An exposed protein surface that mixes hydrocarbon with charge poses a double problem. A partner has to cover the nonpolar side chains closely enough to displace water, while leaving the charged groups among them either solvated or paired. The site considered here, on the RNA polymerase sigma-70 region 2 domain-containing protein of Amnibacterium flavum, was such a surface: mostly helical, with leucines and alanines lying among arginines and small polar residues.

The target sequence was: MIRVSLRRVAPVPGRVLPHQPLDQLVVLIADGNRAALSQFYDRTAPRVLALVRGSLADDRHCESIAEAVFLEVWRNAGRYDPRAGEPLAWVLTLAREEVTARLSDSERNNGSPTR

The starting design, a 94-residue minibinder, was: SLEKKFKKILKKMTKKQKKEFKKIAKKNGLTLEEFKKLVEELDNAGPEAEKEKKIFSVEQDMLEDALENGASDEEIEALMQLLVQDIVEFKKSQ

Backbone model:
């Protein structure tokens, strides 16, 4: 429970607990907690990668798209509104947006250089 | 077909899960019947919606797999929210 480096009379606010609810992880990520980002990644990345890989014909960019998604999580956790939906739905919406952008770029590139 | 796949998904849902899906759809201004009609419309949409159809089909596969494998209520509800969001966005583009 207690982190090795932090021991006080009361538990330190903002510690990342095992099996922390995802919405609490997003709050901690917004406060700059890297351990919370790591737990959020571990619990959501399989679903993010399933969406990305299922949506693209070409696997070459799936990891970079997933990296972009979690960079957006890091940057935008303070904008997450738990009343609008679940954190997993939120990160999957970010993934959908990245995939959509990638598919549009792929279409332009395929039609451009040789015609 | 998106419509056939959604019918299969509905059959795999428990009564509690169907109630939760209807609640999520209602929060977004849709009855279940309106949602099903929009899925049919997306299924029949032309080439301009191919990206939307592909992504929606993947999301349906993810929800179907979550239901079959007994995923947590939290994961199942998140995937339900994703499907509803996609249909709301499709409706707005009409």
């Amino acid at each position: 429970m207690i982190r090795v480096s932090l021991r006080r009379v009361a538990p330190v606010p903002g510690r990342v607990l095992p099996h922390q609810p995802l919405d609490q992880l997003v709050v901690l990520i917004a406060d700059g907690n890297r351990a919370a980002l790591s737990q959020f990644y571990d619990r959501t990345a399989p679903r993010v990668l399933a969406l990305v890989r299922g949506s693209l014909a070409d696997d070459r960019h799936c990891e970079s798209i997933a990296e972009a998604v979690f960079l957006e999580v890091w940057r935008n956790a303070g904008r997450y509104d738990p009343r609008a939906g679940e954190p997993l739905a939120w990160v999957l919406t970010l993934a959908r947006e990245e995939v959509t952008a990638r598919l549009s770029d792929s279409e332009r590139n395929n039609g451009s250089p040789t015609r | 077909s998106l419509e056939k796949k959604f019918k299969k998904i509905l059959k795999k849902m428990t009564k509690k899960q169907k109630k939760e899906f209807k609640k999520i759809a209602k929060k977004n201004g849709l009855t279940l019947e309106e949602f099903k009609k929009l899925v049919e419309e997306l299924d029949n949409a032309g080439p301009e919606a191919e990206k939307e159809k592909k992504i929606f089909s993947v999301e349906q596969d993810m929800l179907e797999d979550a239901l079959e494998n007994g995923a947590s209520d939290e994961e199942i509800e998140a995937l339900m929210q994703l499907l509803v969001q996609d249909i709301v966005e499709f409706k707005k583009s009409q």

All structures and effects described here were computed, with each verdict resting on a score for the predicted interface and none on an experiment.

The binder initially met the target with its fourth and fifth helices. From the fourth, Lys51, Lys54, Ile55, Val58 and Met62 lay along a strip running from the target's Ser104 and Leu103 to its Leu51 and Arg47. From the fifth, Ala78 and Leu82 covered the target's Leu88, Ala89, Leu92 and Thr93, while Gln81 and Gln85 supplied hydrogen bonds. The binder's Glu75 and Asp86 formed salt bridges with the target's Arg47 and Arg96, respectively. In each round, a script altered the best binder so far, called the reference, and the variant was compared with it.

The first round changed alanine 78 to threonine, and the variant ranked far lower. Ala78, in the fifth helix, had rested its methyl group against the target's Leu88 and Ala89. With threonine there, the binder could not be placed reliably. A branched side chain probably needed more room than this close approach allowed.

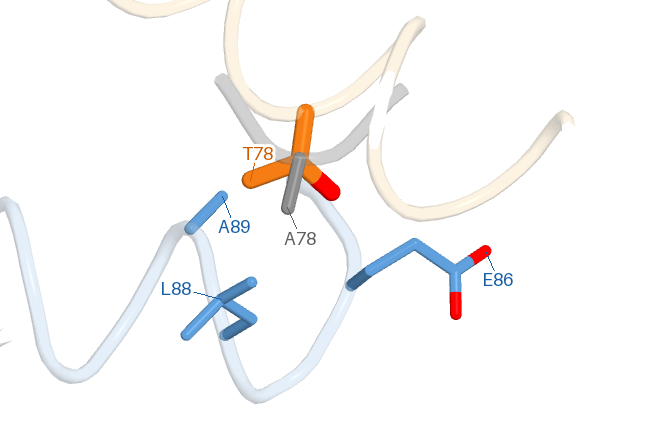
Alanine 78 to threonine is shown near the target's Glu86, Leu88 and Ala89, with the old side chain gray, the new one orange and the target's residues blue. The close-ups each come from a single predicted structure, whose polar contacts are dashed; some don't hold up in repeat predictions, and the text doesn't count them.

Changing glutamate 89 to methionine gave a design superior by the score. The glutamate, further along the fifth helix, had made no lasting contact with the target, whereas methionine lay against the target's Arg96. Arginine has a hydrocarbon stem and a flat guanidinium face, both of which a flexible nonpolar chain can cover, and this added contact plausibly explained the gain. Met89 was carried forward.

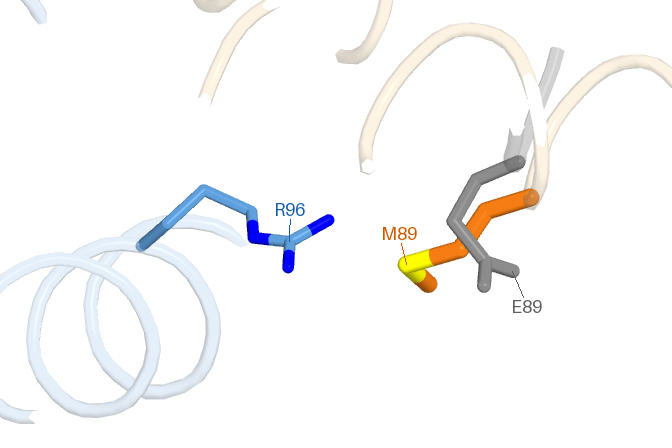
Glutamate 89 to methionine is shown beside the target's Arg96.

The next round combined glutamate 59 to methionine with aspartate 86 to leucine, and ranked lower. The binder's Glu59, in the fourth helix, had grazed the target's Leu51 and Arg96, and methionine kept only the faint contact with Leu51. Leu86 scarcely reached Arg96, with which the aspartate had formed a salt bridge. Taking both carboxylates away from the arginine may have been costly, but the round could not apportion the loss.

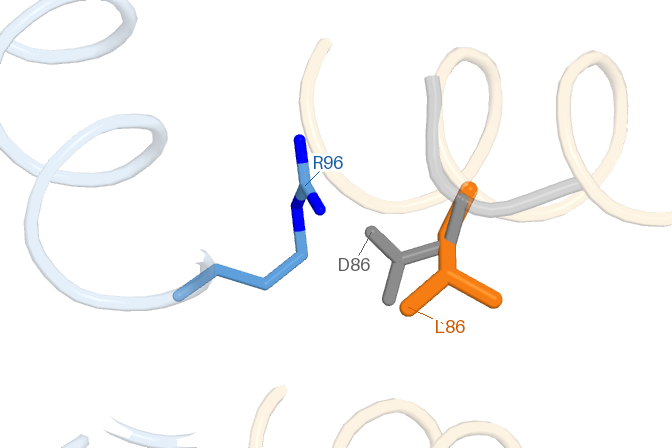
Aspartate 86 to leucine is shown beside the target's Arg96.

Glutamate 74 to leucine, together with leucine 79 to glutamine, also proved inferior by the score. Both positions lay in the fifth helix. Glu74 had touched the target's Leu22 and sat close to the like charge of its Glu86; leucine removed that repulsion but lost the Leu22 contact. At position 79, a glancing contact with the target's Leu92 gave way to an equally faint one with its Arg47. Any benefit from relieving the repulsion was apparently outweighed.

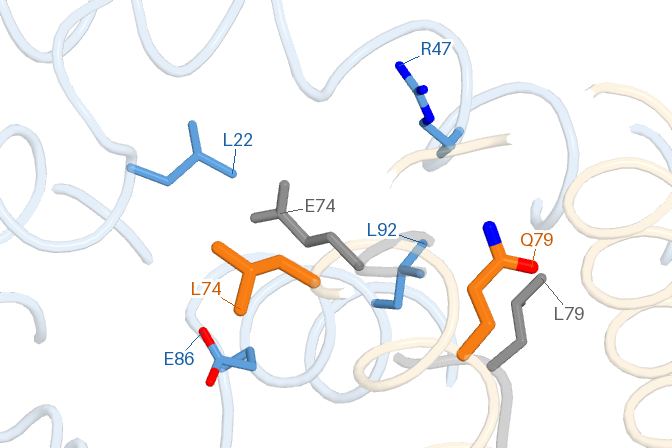
Glutamate 74 to leucine and leucine 79 to glutamine are shown with the target's Leu22, Arg47, Glu86 and Leu92.

With glutamate 75 changed to arginine, the design ranked far lower. The binder's Glu75 had lain against the target's Leu88 and Arg47, pairing its carboxylate with the latter. The variant yielded no dependable model of the complex. The likely cause was that the charge reversal both abolished the salt bridge and set two positive groups face to face.

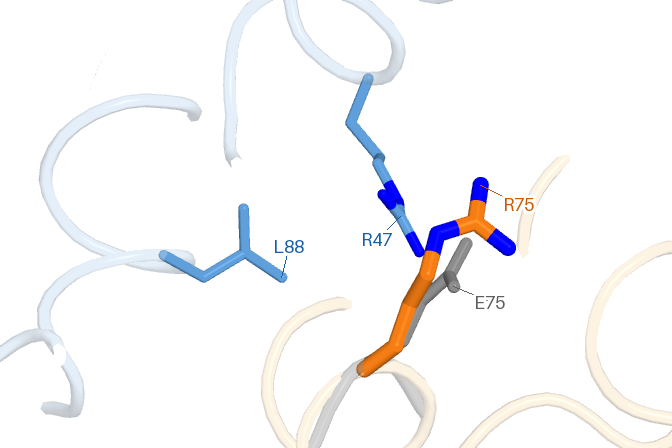
Glutamate 75 to arginine is shown with the target's Arg47 and Leu88, the variant overlaid on the earlier design's pose.

Isoleucine 55 to leucine left the binder ranking below the reference. This fourth-helix isoleucine had leaned on the target's Arg96, while leucine leaned on its Val99. The two isomers differ in where they branch, so the result suggested that the placement of the hydrocarbon mattered here, and not just its amount.

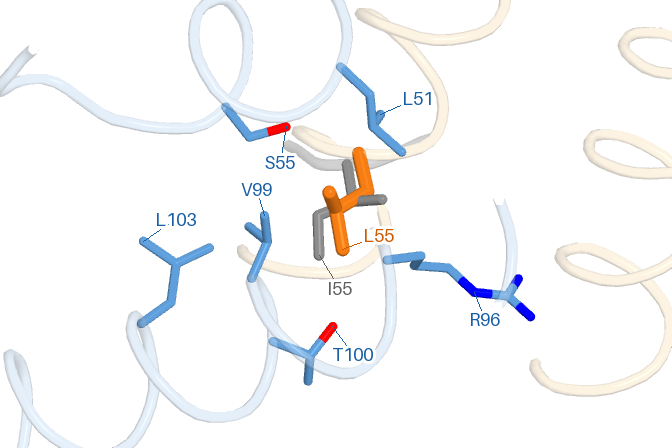
Isoleucine 55 to leucine is shown among the target's Leu51, Ser55, Arg96, Val99, Thr100 and Leu103.

When lysine 51 was changed to leucine, the variant was inferior by the score. The binder's lysine, one turn earlier in the same helix, had laid its chain along the target's Leu103 and hydrogen-bonded to its Ser104. Leucine touched Thr100 and Leu103 but had no polar tip to offer the serine. Nonpolar contact alone seemed a poor exchange for a side chain that did both jobs.

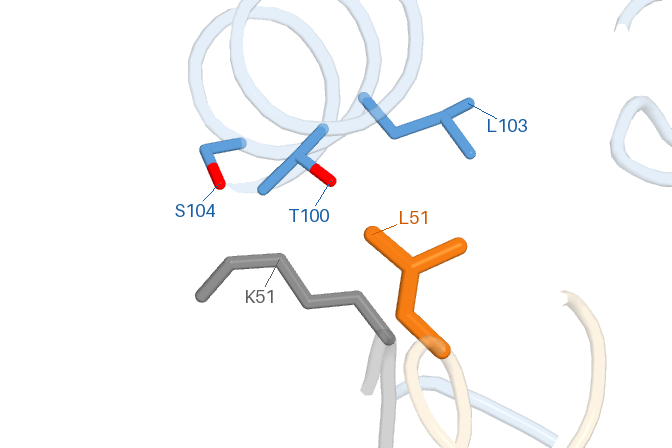
Lysine 51 to leucine is shown with the target's Thr100, Leu103 and Ser104.

A variant carrying glutamate 75 to methionine and aspartate 86 to glutamine ranked far lower. Met75 preserved the contact with the target's Arg47 and Leu88, but not the salt bridge. Gln86 lay against the target's Arg96 and hydrogen-bonded to it, and the binder's Glu59 took over the ionic pairing with that residue. Since Arg96 still had partners and Arg47 had lost its counter-charge, position 75 was the likelier source of the loss, although the changes were not separated.

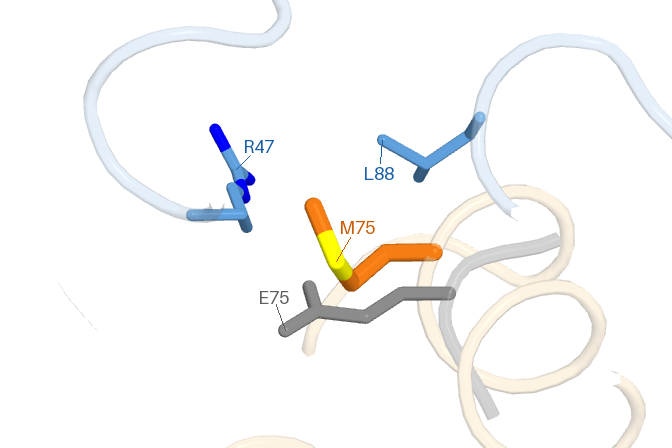
Glutamate 75 to methionine is shown with the target's Arg47 and Leu88.

Lysine 54 to serine made no appreciable difference to the ranking. The lysine, in the fourth helix, had touched the target's Ser55, and the shorter side chain made no persistent contact. That interaction apparently contributed little, and the reference kept its lysine.

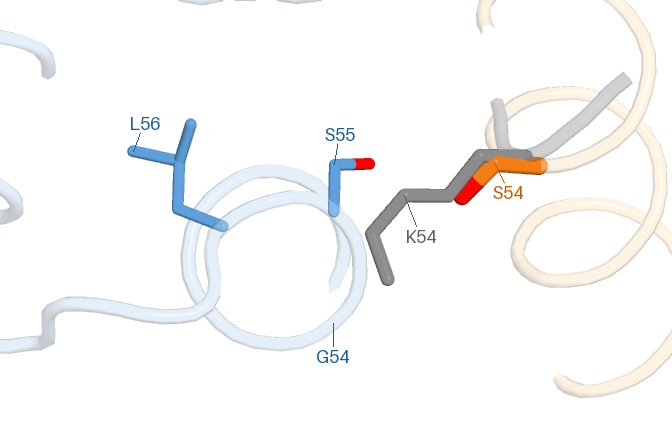
Lysine 54 to serine is shown near the target's Gly54, Ser55 and Leu56.

Lysine 51 to tyrosine and leucine 82 to phenylalanine, made together, ranked far below the reference. Lys51 had engaged the target's Leu103 and Ser104, and Leu82, in the fifth helix, had covered its Leu92. With both rings present, the prediction settled on no trustworthy binding arrangement. Either rigid ring might have crowded a place previously filled by a more adaptable chain.

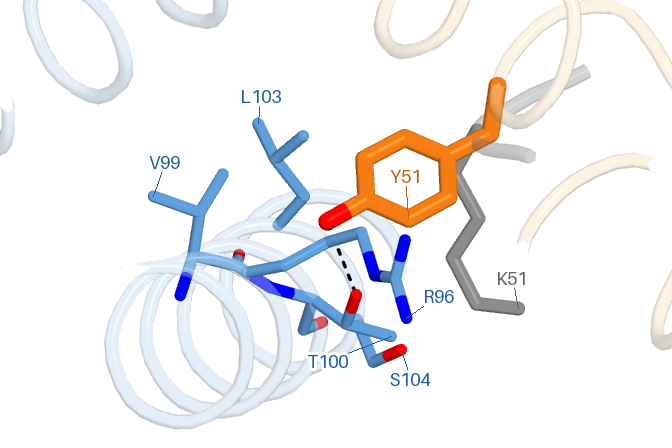
Lysine 51 to tyrosine is shown with the target's Arg96, Val99, Thr100, Leu103 and Ser104.

Shortening glutamate 59 to aspartate produced a design far inferior by the score. Glu59 had only brushed the target's Leu51 and Arg96, yet the variant could not be positioned with confidence. Such faint contacts did not account for so large an effect. Aspartate holds its charge closer to the backbone and favors helices less, either of which might have mattered.

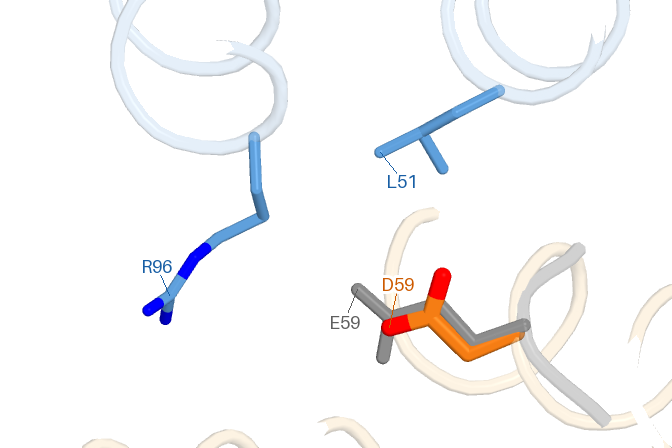
Glutamate 59 to aspartate is shown with the target's Leu51 and Arg96, the variant overlaid on the earlier design's pose.

After leucine 82 was changed to lysine, the binder ranked far lower. The contact between its Leu82 and the target's Leu92 gave way to a complex with no well-defined geometry. Lysine would have brought a charge into a nonpolar patch, close to the target's positive Arg96. Together with the earlier phenylalanine variant, this suggested a position suited to an aliphatic side chain of moderate size.

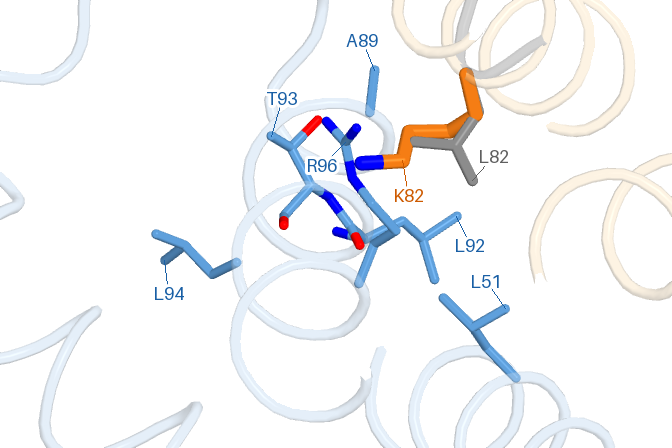
Leucine 82 to lysine is shown among the target's Leu51, Ala89, Leu92, Thr93, Leu94 and Arg96, the variant overlaid on the earlier design's pose.

The following round paired lysine 51 to glutamine with valine 58 to tyrosine, and the result was far inferior by the score. Besides the lysine's contacts with Leu103 and Ser104, the reference had fitted Val58, in its fourth helix, against the target's Leu51 and Gly54. No credible complex emerged for the variant. A glycine lets a partner come close to the backbone, where a tyrosine might not have fitted, but the glutamine could also have contributed.

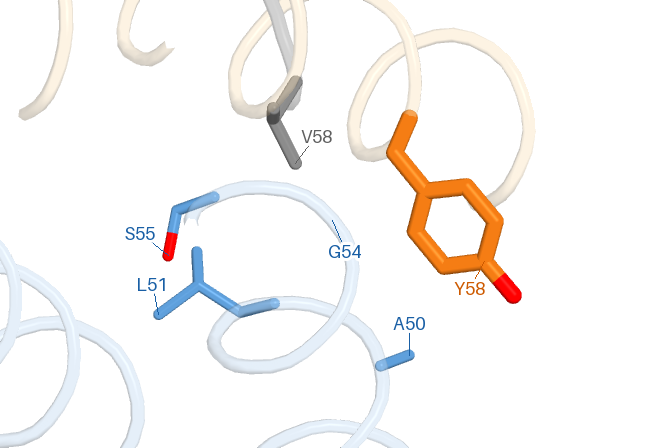
Valine 58 to tyrosine is shown with the target's Ala50, Leu51, Gly54 and Ser55.

Glutamate 52 to tyrosine ranked higher. Neither side chain at this fourth-helix position made sustained contact with the target. Elsewhere, the binder's Glu59 settled against the target's Leu51, and its Gln81 lost contact with the target's Ala89. The effect was presumably indirect, and these shifts did not clearly explain it. The design with Tyr52 and Met89 became the reference.

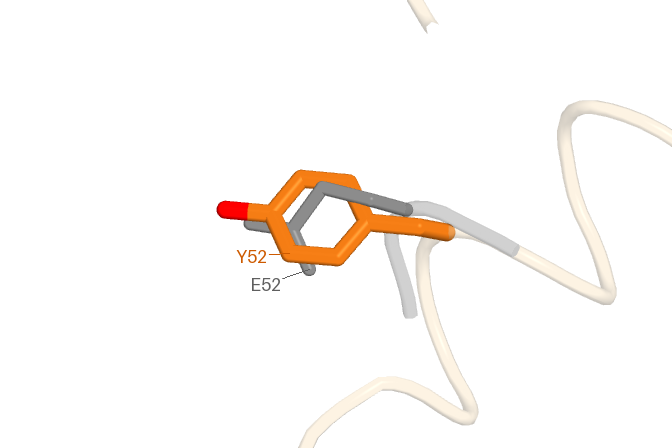
Glutamate 52 to tyrosine is shown, with no target residue near enough to be drawn.

Made alone in this background, glutamate 59 to methionine ranked lower. The glutamate had rested on the target's Leu51, which methionine merely skimmed despite its greater hydrophobicity. Aspartate had kept the charge without the length, and methionine kept roughly the length without the charge. Both were inferior, suggesting that the position needed the two properties together.

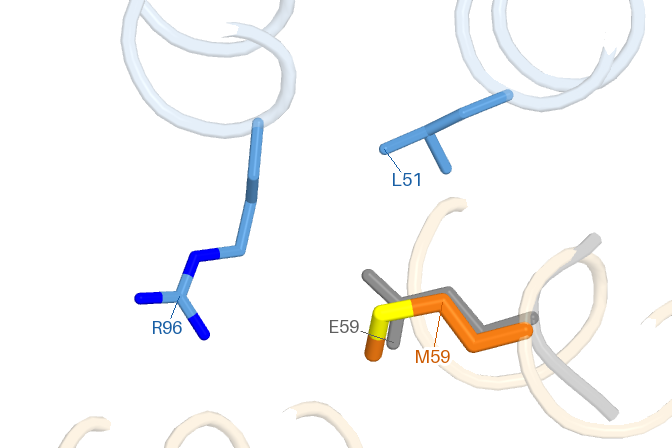
Glutamate 59 to methionine is shown with the target's Leu51 and Arg96.

Proline 47 to asparagine, combined with aspartate 86 to serine, was superior by the score. The binder's position 47, in a loop, had no stable target contact before or after. Ser86 replaced the salt bridge to the target's Arg96 with a hydrogen bond, while Glu59 formed a salt bridge to that arginine and Leu82 gained a backbone hydrogen bond to it. In exchange, the binder's Lys51, Lys54 and Glu59 lost their contacts with the target's Thr100, Ser55 and Leu51, respectively.

A small polar residue may have let Arg96 sit better between the two helices. However, the Glu59 bridge had also appeared in the far inferior variant containing Gln86, so it was no guarantee of a gain, and the loop change could have played a part. Both Asn47 and Ser86 were carried forward.

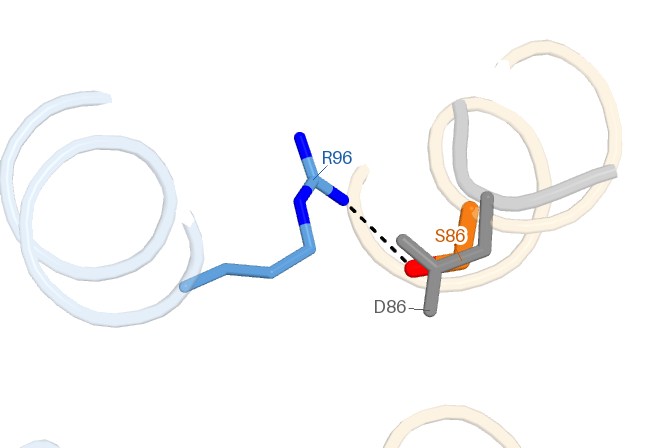
Aspartate 86 to serine is shown beside the target's Arg96.

With glutamate 64 changed to isoleucine, the design ranked about level with the reference. Neither residue at this fourth-helix position engaged the target consistently, so the added hydrocarbon presumably had nothing to cover. The change was not retained.

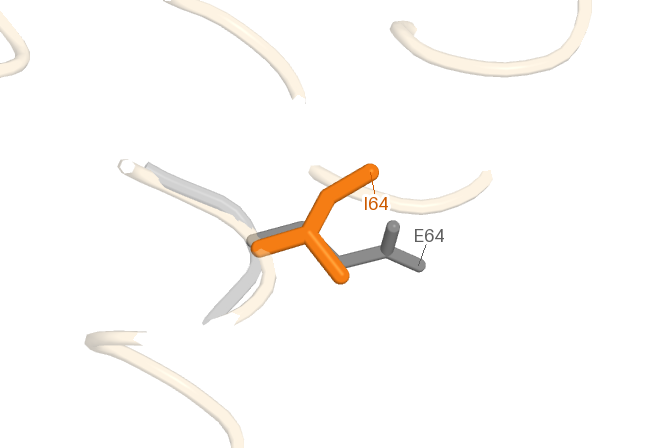
Glutamate 64 to isoleucine is shown, with no target residue within drawing range.

Alanine 78 to glutamate ranked far lower. The new side chain gave up alanine's fit against the target's Leu88 and Ala89 and lay against its Glu86, another acid. Although the binder's Lys51 regained contact with Thr100, the fifth helix loosened: Glu75 left the target's Leu88, and Gln81 and Gln85 lost their hydrogen bonds to the target's Ala84 backbone and Thr93. As with threonine, a side chain larger than a methyl group seemed to prevent close approach, here perhaps aggravated by charge repulsion.

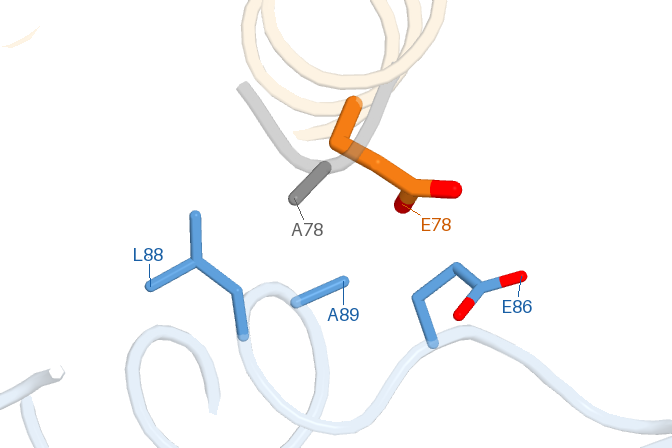
Alanine 78 to glutamate is shown near the target's Glu86, Leu88 and Ala89.

The best design overall carried proline 47 to asparagine, glutamate 52 to tyrosine, aspartate 86 to serine and glutamate 89 to methionine. It ranked far higher than the starting design, and its interface was predicted with confidence.

Its sequence was: SLEKKFKKILKKMTKKQKKEFKKIAKKNGLTLEEFKKLVEELDNAGNEAEKYKKIFSVEQDMLEDALENGASDEEIEALMQLLVQSIVMFKKSQ

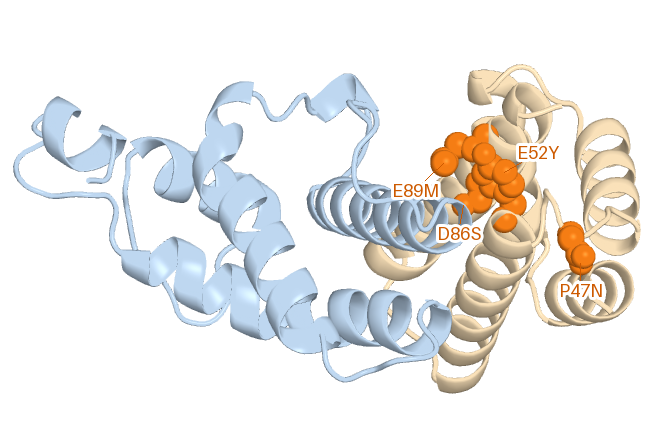
The whole final complex is shown with the target pale blue, the binder pale orange and the side chains that differ from the start as orange spheres.

The predictions favored a binder that attended to both of the target's arginines. Arg47 called for an acid at binder position 75. Arg96 was best served by a mixed surround: nonpolar contact from Ile55 and Met89, a full-length glutamate at 59, and hydrogen bonds from Gln85, Ser86 and Leu82, the last through the backbone. Between these charged sites, the preferred designs kept compact nonpolar side chains, with Ala78 against the target's Leu88 and Ala89, Leu82 against its Leu92, and Val58 against its Leu51 and Gly54. Lysine at 51 suited the adjacent Leu103 and Ser104 of the target. The binder's Met62 and Gln81 also held contacts but were never varied, while positions 54 and 64 tolerated the changes tried. Tyr52 and Asn47 belonged to the favored design without any evident role in contact.

The computed rankings argued against enlarging position 78, removing or reversing the charge at 75, placing a charge at 82, shortening or neutralizing Glu59, and substituting leucine at 51 or 55. Aromatic rings at 51, 58 and 82 were also suspect, though each was tested only alongside another change.